# Editing a minibinder against a putative NAD(P)H nitroreductase

The starting design is a helical, 64-residue minibinder that rests its second and third helices and its C-terminal tail against a putative NAD(P)H nitroreductase from Pseudomonadota. The structures and binding effects here, however plausible, are computed rather than measured.

Target: MFNDTTTPLSLLTTRRSGKPRDLVAPGPSEAQLREICAIACRTPDHGKLAPWRFVTVTAAQRAAFAALLLDAYCAGRPDAKRLELESIEQFAHQAPALVVALSSPRIESQIPVWEQELSAGAACMNLLHAAHAMGFAGGWLTTWAAFDDRVRDAFGAAPERIAGFIFIGTPSRLLEERPRPDLAATVSTWAP

Starting design: MRRSDEERRELRRLYREARKRWREQGEEDELDERIEDARESVDEDDLDQIEALLELLEHYRPID

In silico complex, binder last:
């Protein structure tokens, strides 16, 4: 069984992402999505820098988001084909809720950017935990759009980077386990 | 415009290479499903559409 919200431990041991294209209604309300983001902002960080931003894209905004992605994609690809454009359109409209997550480092800080980005990644993970704890499922991915300056500039500004797109809803298909790392390969007692 | 046997062989090669990479992520079934859906919406001879989709999907990076 996946996504067992009976206890914090049962959720942590059974949590399984939904594939974004399979996430359907119900999704979080606007108020629930704000609470999910607020929970993510409880993530530990260095120096209280909070080096992340979360930008929600509402259901009414999905057409504008699709247009942004299509314009950005085509700007460097004059021969873009119909199936590419349809795939981008599908991506922009999938799932009932979408959060665009940004790494927002303070470059001038004495805290290394590497450590700030670790916190931003942790905040993205906590956003997923919050969504699952409310009875939804999330899917987090990057794709070409997360590395495109035109897309990034619609949500922030350099030196910010899109850490990913987090889609939230209800899985429309049975979830399947995927391979997990071998504990012996990833967990050990220090051998000085 | 007619596609040569050579172009069909190259598309099959590209698809096999993509499936290998997606298999390493445990996502081979999703790739196959997306390509199956795409083939239902294009002419058999329109191999350029499938090639372009495969290239876009190379950037599919779930944090799963």
């Amino acid at each position: 069984m996946f996504n067992d919200t009976t206890t914090p431990l049962s959720l942590l041991t059974t949590r399984r992402s939904g594939k974004p294209r399979d996430l359907v209604a119900p999704g979080p309300s606007e108020a629930q999505l704000r609470e999910i983001c607020a929970i993510a902002c409880r993530t530990p960080d260095h120096g209280k820098l909070a080096p992340w931003r979360f930008v929600t894209v509402t259901a009414a905004q999905r057409a504008a988001f699709a247009a942004l992605l299509l314009d950005a994609y085509c700007a460097g690809r004059p021969d873009a084909k119909r199936l590419e454009l349809e795939s981008i359109e599908q991506f922009a409209h999938q799932a009932p809720a979408l959060v665009v997550a940004l790494s927002s480092p303070r470059i001038e800080s004495q805290i290394p950017v590497w450590e700030q980005e670790l916190s931003a990644g942790a905040a993205c993970m906590n956003l997923l935990h919050a969504a699952h704890a409310m009875g939804f499922a999330g899917g987090w991915l990057t794709t070409w759009a997360a590395f495109d300056d035109r897309v990034r500039d619609a949500f922030g500004a350099a030196p910010e980077r899109i850490a990913g797109f987090i889609f939230i809803g209800t899985p429309s298909r049975l979830l399947e386990e995927r391979p997990r790392p071998d504990l012996a390969a990833t967990v050990s007692t220090w051998a000085p | 415009m007619r596609r040569s046997d050579e172009e069909r062989r190259e598309l099959r090669r590209l698809y096999r290479e993509a499936r290998k990479r997606w298999r390493e992520q445990g996502e081979e079934d999703e790739l196959d499903e997306r390509i199956e859906d795409a083939r239902e919406s294009v002419d058999e001879d329109d191999l350029d559409q499938i090639e372009a989709l495969l290239e876009l999907l190379e950037h599919y990076r779930p944090i799963d």

Helix 2 handles the charges. Binder E27 and E30 form salt bridges with target K19, and binder E33 with target R173, while binder R34 sits near the like-charged target R21. Helix 3 sets Q49, A52, L53 and L56 against target K81 to E84, with L56 also reaching target Y73 and W144. In the tail, binder R61 and I63 pair their backbones with target T142 and W140.

Each trial edits the best design so far, called the baseline, and is compared with it.

## Trial 1

When introduced into this binder, I50→F and L56→N sharply impair predicted binding. Both lie in helix 3, where I50 only grazes target L83 but L56 nestles among target Y73, E84 and W144. A polar asparagine probably suits those aromatic rings poorly, though the variant cannot be placed reliably and neither edit is tested alone.

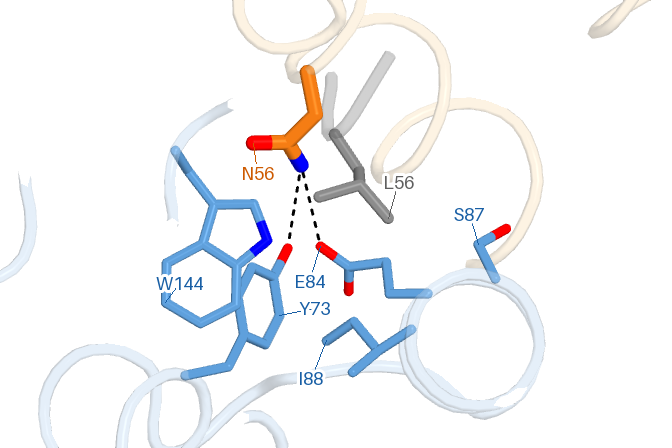
Binder L56→N near target Y73, E84 and W144, with the old side chain gray, the new one orange and target residues blue. Only one of the repeated predictions is pictured each time, with dashes for its possible hydrogen bonds; the discussion ignores those that don't recur across predictions.

## Trial 2

Relative to the baseline, S41→A, Q49→N and H59→G seem to disfavor complex formation in the model. Binder A41 keeps its backbone hydrogen bond to target R82. Binder N49 still bonds to the backbone of target R82 and L83, but loses packing against K81 and R82. In helix 3, G59 gives up histidine's snug contact with target T143 and W144, and glycine may also loosen the helix.

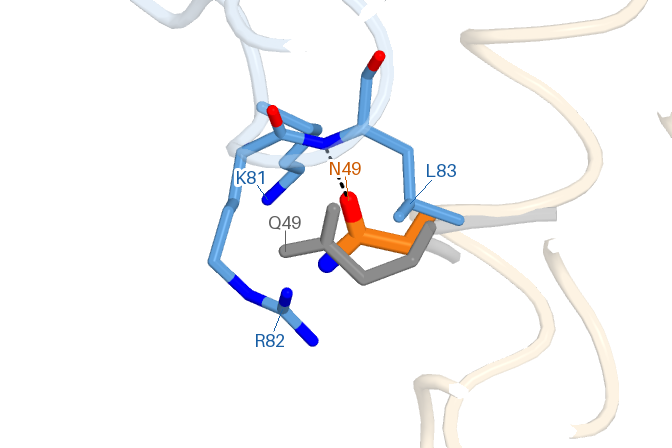
Binder Q49→N beside target K81, R82 and L83.

## Trial 3

Were the binder to take on R34→D, Q49→Y and I63→V, the expected result would be a large loss of binding. No dependable bound structure emerges. Aspartate should relieve repulsion from target R21, but tyrosine may not fit where binder Q49 bonds to the target backbone, and valine offers target W140 less surface than isoleucine does.

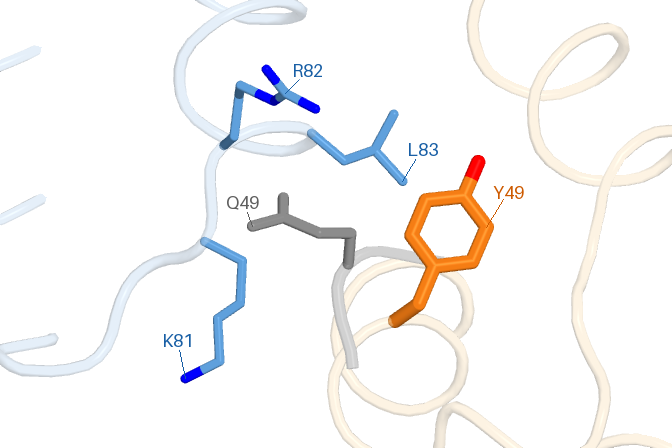
Binder Q49→Y beside target K81, R82 and L83.

## Trial 4

For L56→I and P62→I, the predicted verdict is strongly unfavorable. The binder's placement becomes uncertain. Isoleucine branches closer to the backbone than leucine, so position 56 may need a particular shape to fit target Y73 and W144. Binder P62 only brushes target W140 and L141, but losing its rigidity could also matter.

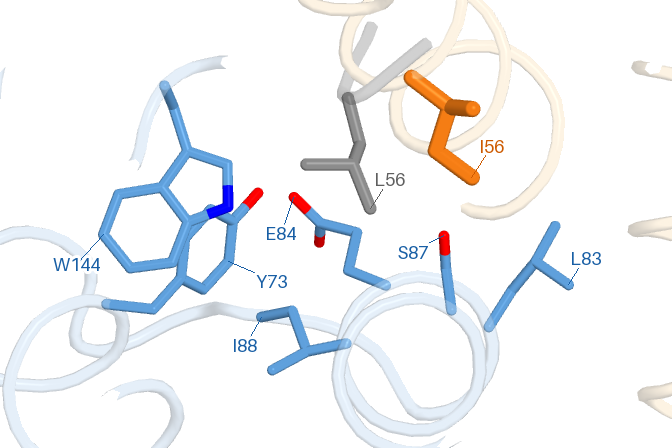
Binder L56→I near target Y73, E84 and W144.

## Trial 5

In this binder, D5→E, H59→E and Y60→Q have essentially no effect on computed binding. Position 5, in helix 1, has no lasting target contact either way, and tail position 60 stays peripheral. Binder E59 loses close contact with target T143 and W144, suggesting that histidine's packing is dispensable. The starting design remains the baseline.

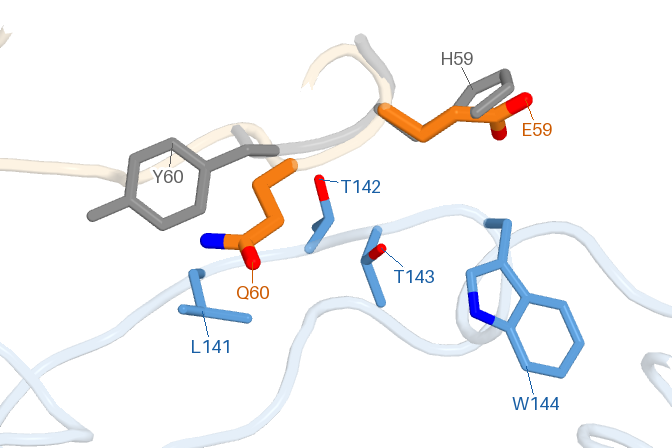
Binder H59→E and Y60→Q along target L141, T142, T143 and W144.

## Trial 6

Relative to the baseline, D37→E, H59→T and D64→N are predicted to favor complex formation. One methylene longer than aspartate, E37 reaches from helix 2 to form a salt bridge with target R21. Binder T59 stays against target T143 and W144 and adds a hydrogen bond to the W144 backbone.

Binder N64 keeps its backbone bond to target R178 but gives up the salt bridge to target R16, and binder E30 parts from target K19. The gains presumably outweigh these losses, and all three edits carry forward.

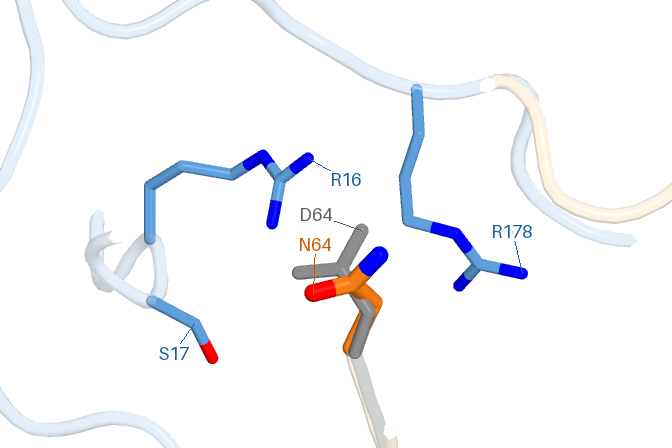
Binder D64→N near target R16, S17 and R178.

## Trial 7

Were the binder to take on S41→A, Q49→N and A52→G, modelled binding would hardly change. Hydrogen bonds to target R82 and L83 survive, while packing around target K81 and E84 thins. Possibly compensating, binder E30 regains target K19 and binder N64 bonds to target R16.

The baseline stays. Tolerance of A41 and N49 here points toward G59 as the problem in trial 2, although the backgrounds differ.

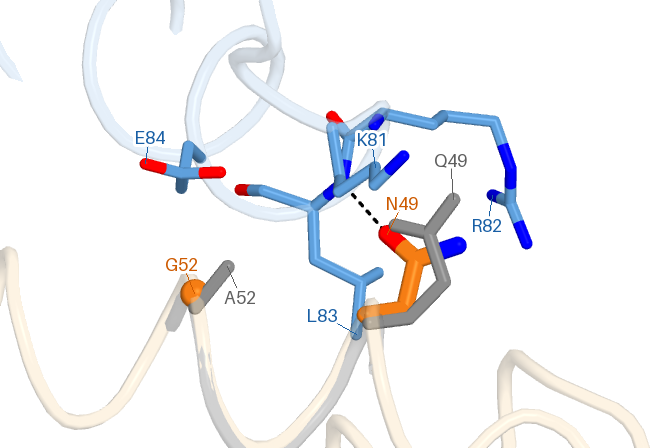
Binder Q49→N and A52→G beside target K81, R82, L83 and E84.

## Trial 8

Looking at E27→N and R34→P, the computed verdict is heavily unfavorable. Neutral N27 loses the salt bridge to target K19. Binder P34 still touches target R21, now without repulsion, but proline lacks a backbone NH and probably distorts helix 2. New contacts from binder Y60 to target F91 and T143 do not rescue the design.

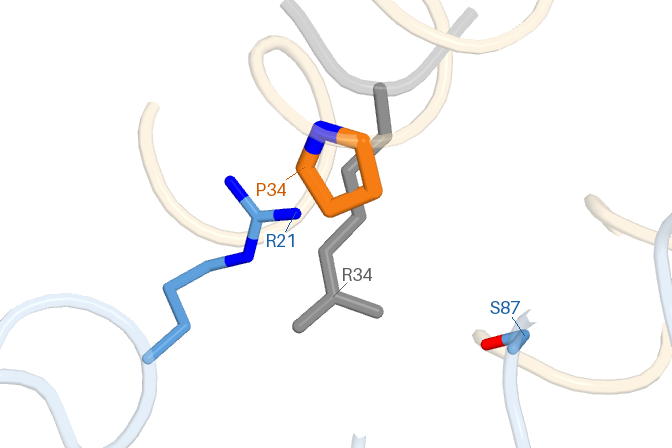
Binder R34→P near target R21 and S87.

## Trial 9

Introduced together, R34→E, E37→D and R61→T greatly impair predicted binding. The salt bridge to target R21 passes from binder position 37 to E34, and the one to target K19 from binder E27 to E30. Binder T61 keeps its backbone pairing and adds hydrogen bonds to target T142 and T143. These contacts do not explain so large a drop.

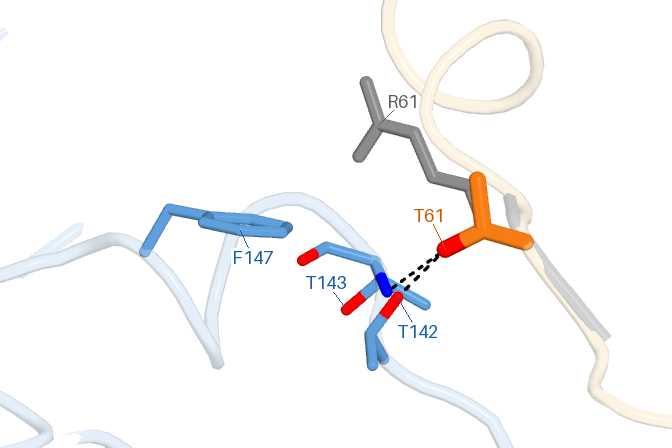
Binder R61→T near target T142, T143 and F147.

## Trial 10

Against the baseline, D48→E, Q49→N and Y60→I seem to leave modelled complex formation unaffected. In helix 3, the longer E48 gains a salt bridge to target K81, while the shorter N49 keeps its hydrogen bonds but packs less. Binder I60 only skims the target, and binder T59 eases off target T143. Gains and losses may cancel, and nothing carries forward.

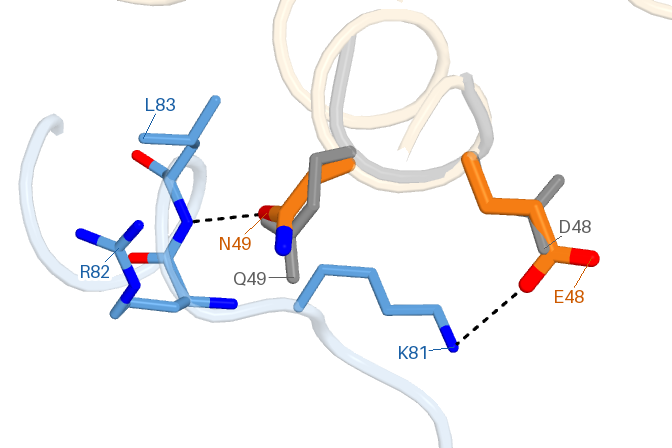
Binder Q49→N and D48→E beside target K81, R82 and L83.

## Trial 11

Were the binder to adopt E27→Q, S41→L and P62→Y, no real change in binding would be expected. Binder L41 adds hydrophobic contact with target L83, and binder Y62 settles against target P20 and L141. However, uncharged Q27 forfeits the salt bridge to target K19, and binder L56 slips from target W144, which may offset the extra packing. The baseline stands.

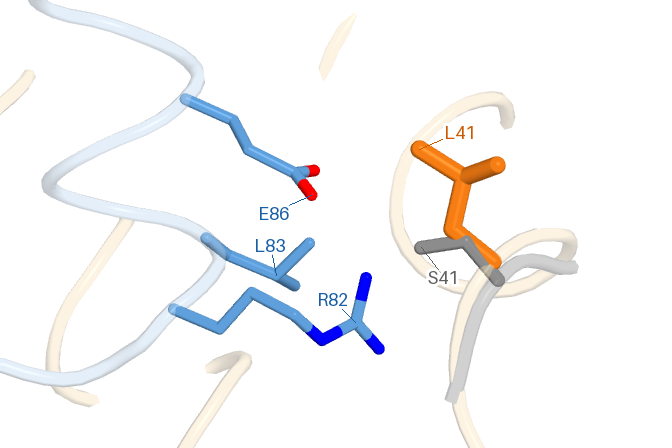
Binder S41→L near target R82, L83 and E86.

## Trial 12

For Q49→K, I63→W and N64→E, the predicted verdict is very unfavorable. With no trustworthy complex to inspect, the reasons are guesses. Lysine brings a positive charge beside target K81 and R82, and tryptophan may crowd the tail's pairing with target W140. Glutamate near target R16 and R178 looks less suspect.

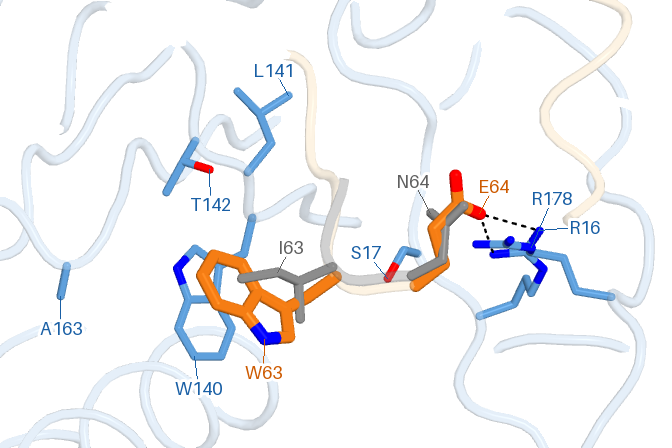
Binder I63→W and N64→E near target R16, W140, L141 and R178.

## Trial 13

When introduced into this binder, E33→D, A52→R and T59→I severely impair computed binding. The binder finds no convincing position. Aspartate may fall short of target R173, arginine may overfill alanine's space against target K81 and E84, and isoleucine lacks threonine's hydroxyl for bonding to the target W144 backbone.

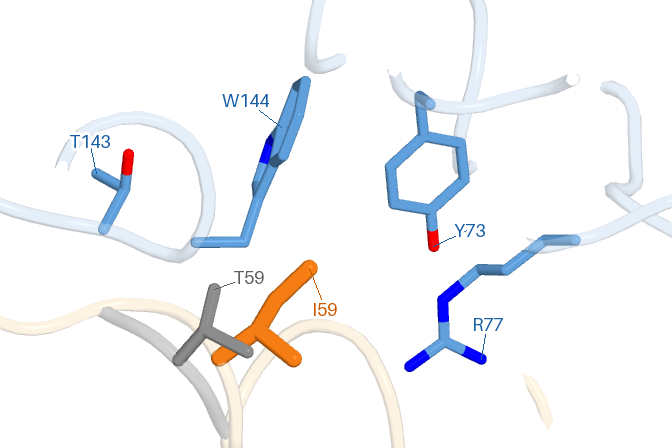
Binder T59→I near target Y73, R77, T143 and W144.

## Trial 14

Relative to the baseline, L56→M and P62→W seem to favor complex formation in the model. Binder M56 retains contact with target Y73, E84 and W144, though not the baseline's contact with I88, and its flexible, sulfur-bearing chain may suit the aromatic rings. Binder W62 lies against target L141, which proline only brushes.

Binder Y60 also closes onto target F91 and T143, and binder D48 onto target K81. The credit cannot be split, and both edits carry forward.

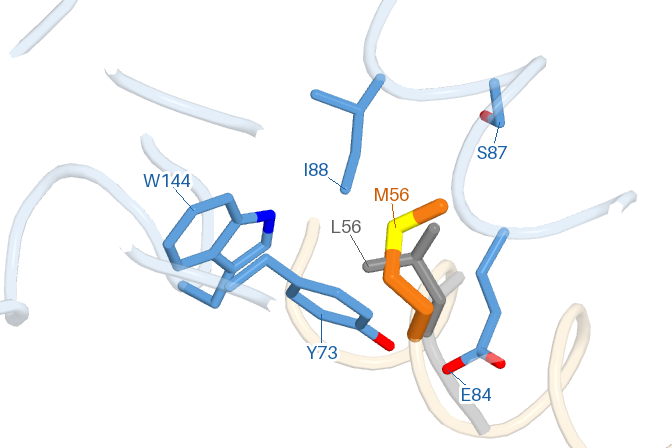
Binder L56→M near target Y73, E84, I88 and W144.

## Trial 15

Were the binder to take on E27→Q, A38→M and R61→S, the predicted result would be a steep loss of binding. The bound arrangement is unresolved. Q27 removes a charge facing target K19, but is tolerated in trial 11. That shifts suspicion to methionine crowding helix 2 near target L83, or serine unsettling the tail at target T142.

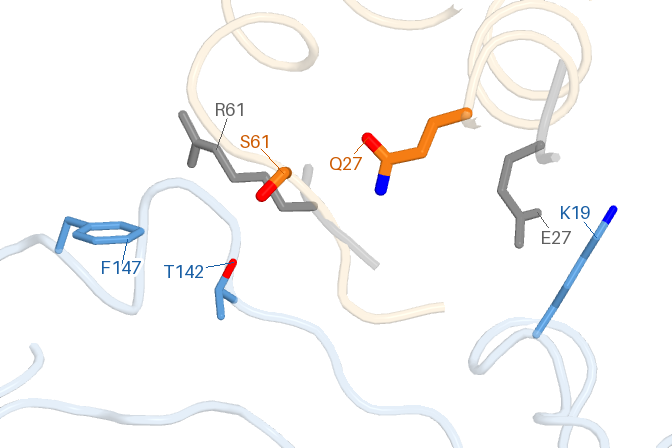
Binder R61→S and E27→Q with target K19, T142 and F147.

## The final design

The overall best comes from trial 14. It carries D37→E, L56→M, H59→T, P62→W and D64→N, and is predicted to bind far better than the start, with a confidently modelled interface.

Final design: MRRSDEERRELRRLYREARKRWREQGEEDELDERIEEARESVDEDDLDQIEALLEMLETYRWIN

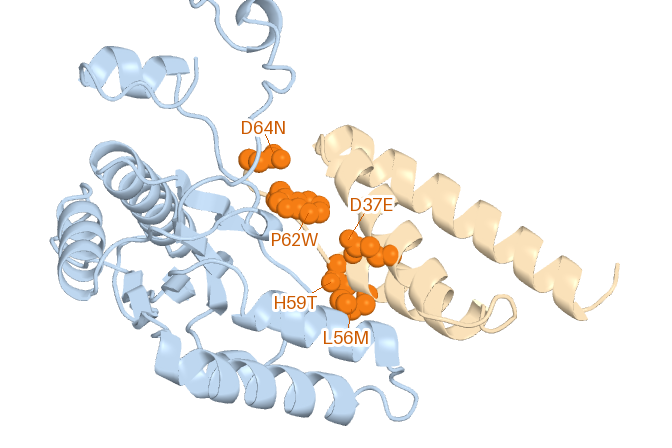
The final complex, with the target pale blue, the binder pale orange and side chains that differ from the start as orange spheres.

## What this target wants

Because edits come in groups, preferences at single positions are inferences. On binder helix 2, the predictions favor glutamates at 27, 33 and 37, long enough to reach target K19, R173 and R21 respectively.

On helix 3, they favor an amide at 49 for the backbone of target R82 and L83, a small residue at 52, methionine or leucine at 56 against target Y73 and W144, and threonine at 59. Binder V42 and L53 also cover target L83 but are never varied.

In the tail, the favored design keeps R61 and I63 paired with the backbone of target T142 and W140, sets aromatics at 60 and 62 against target L141, and ties the backbone of N64 to target R16 and R178.

The poorest predictions accompany proline within helix 2, tyrosine or lysine at binder position 49, asparagine or isoleucine at 56, bulk at 38 or 52, and the replacements tried for binder R61 and I63. Treat those as risks to avoid, and do not assume that an added salt bridge or hydrogen bond will improve predicted binding.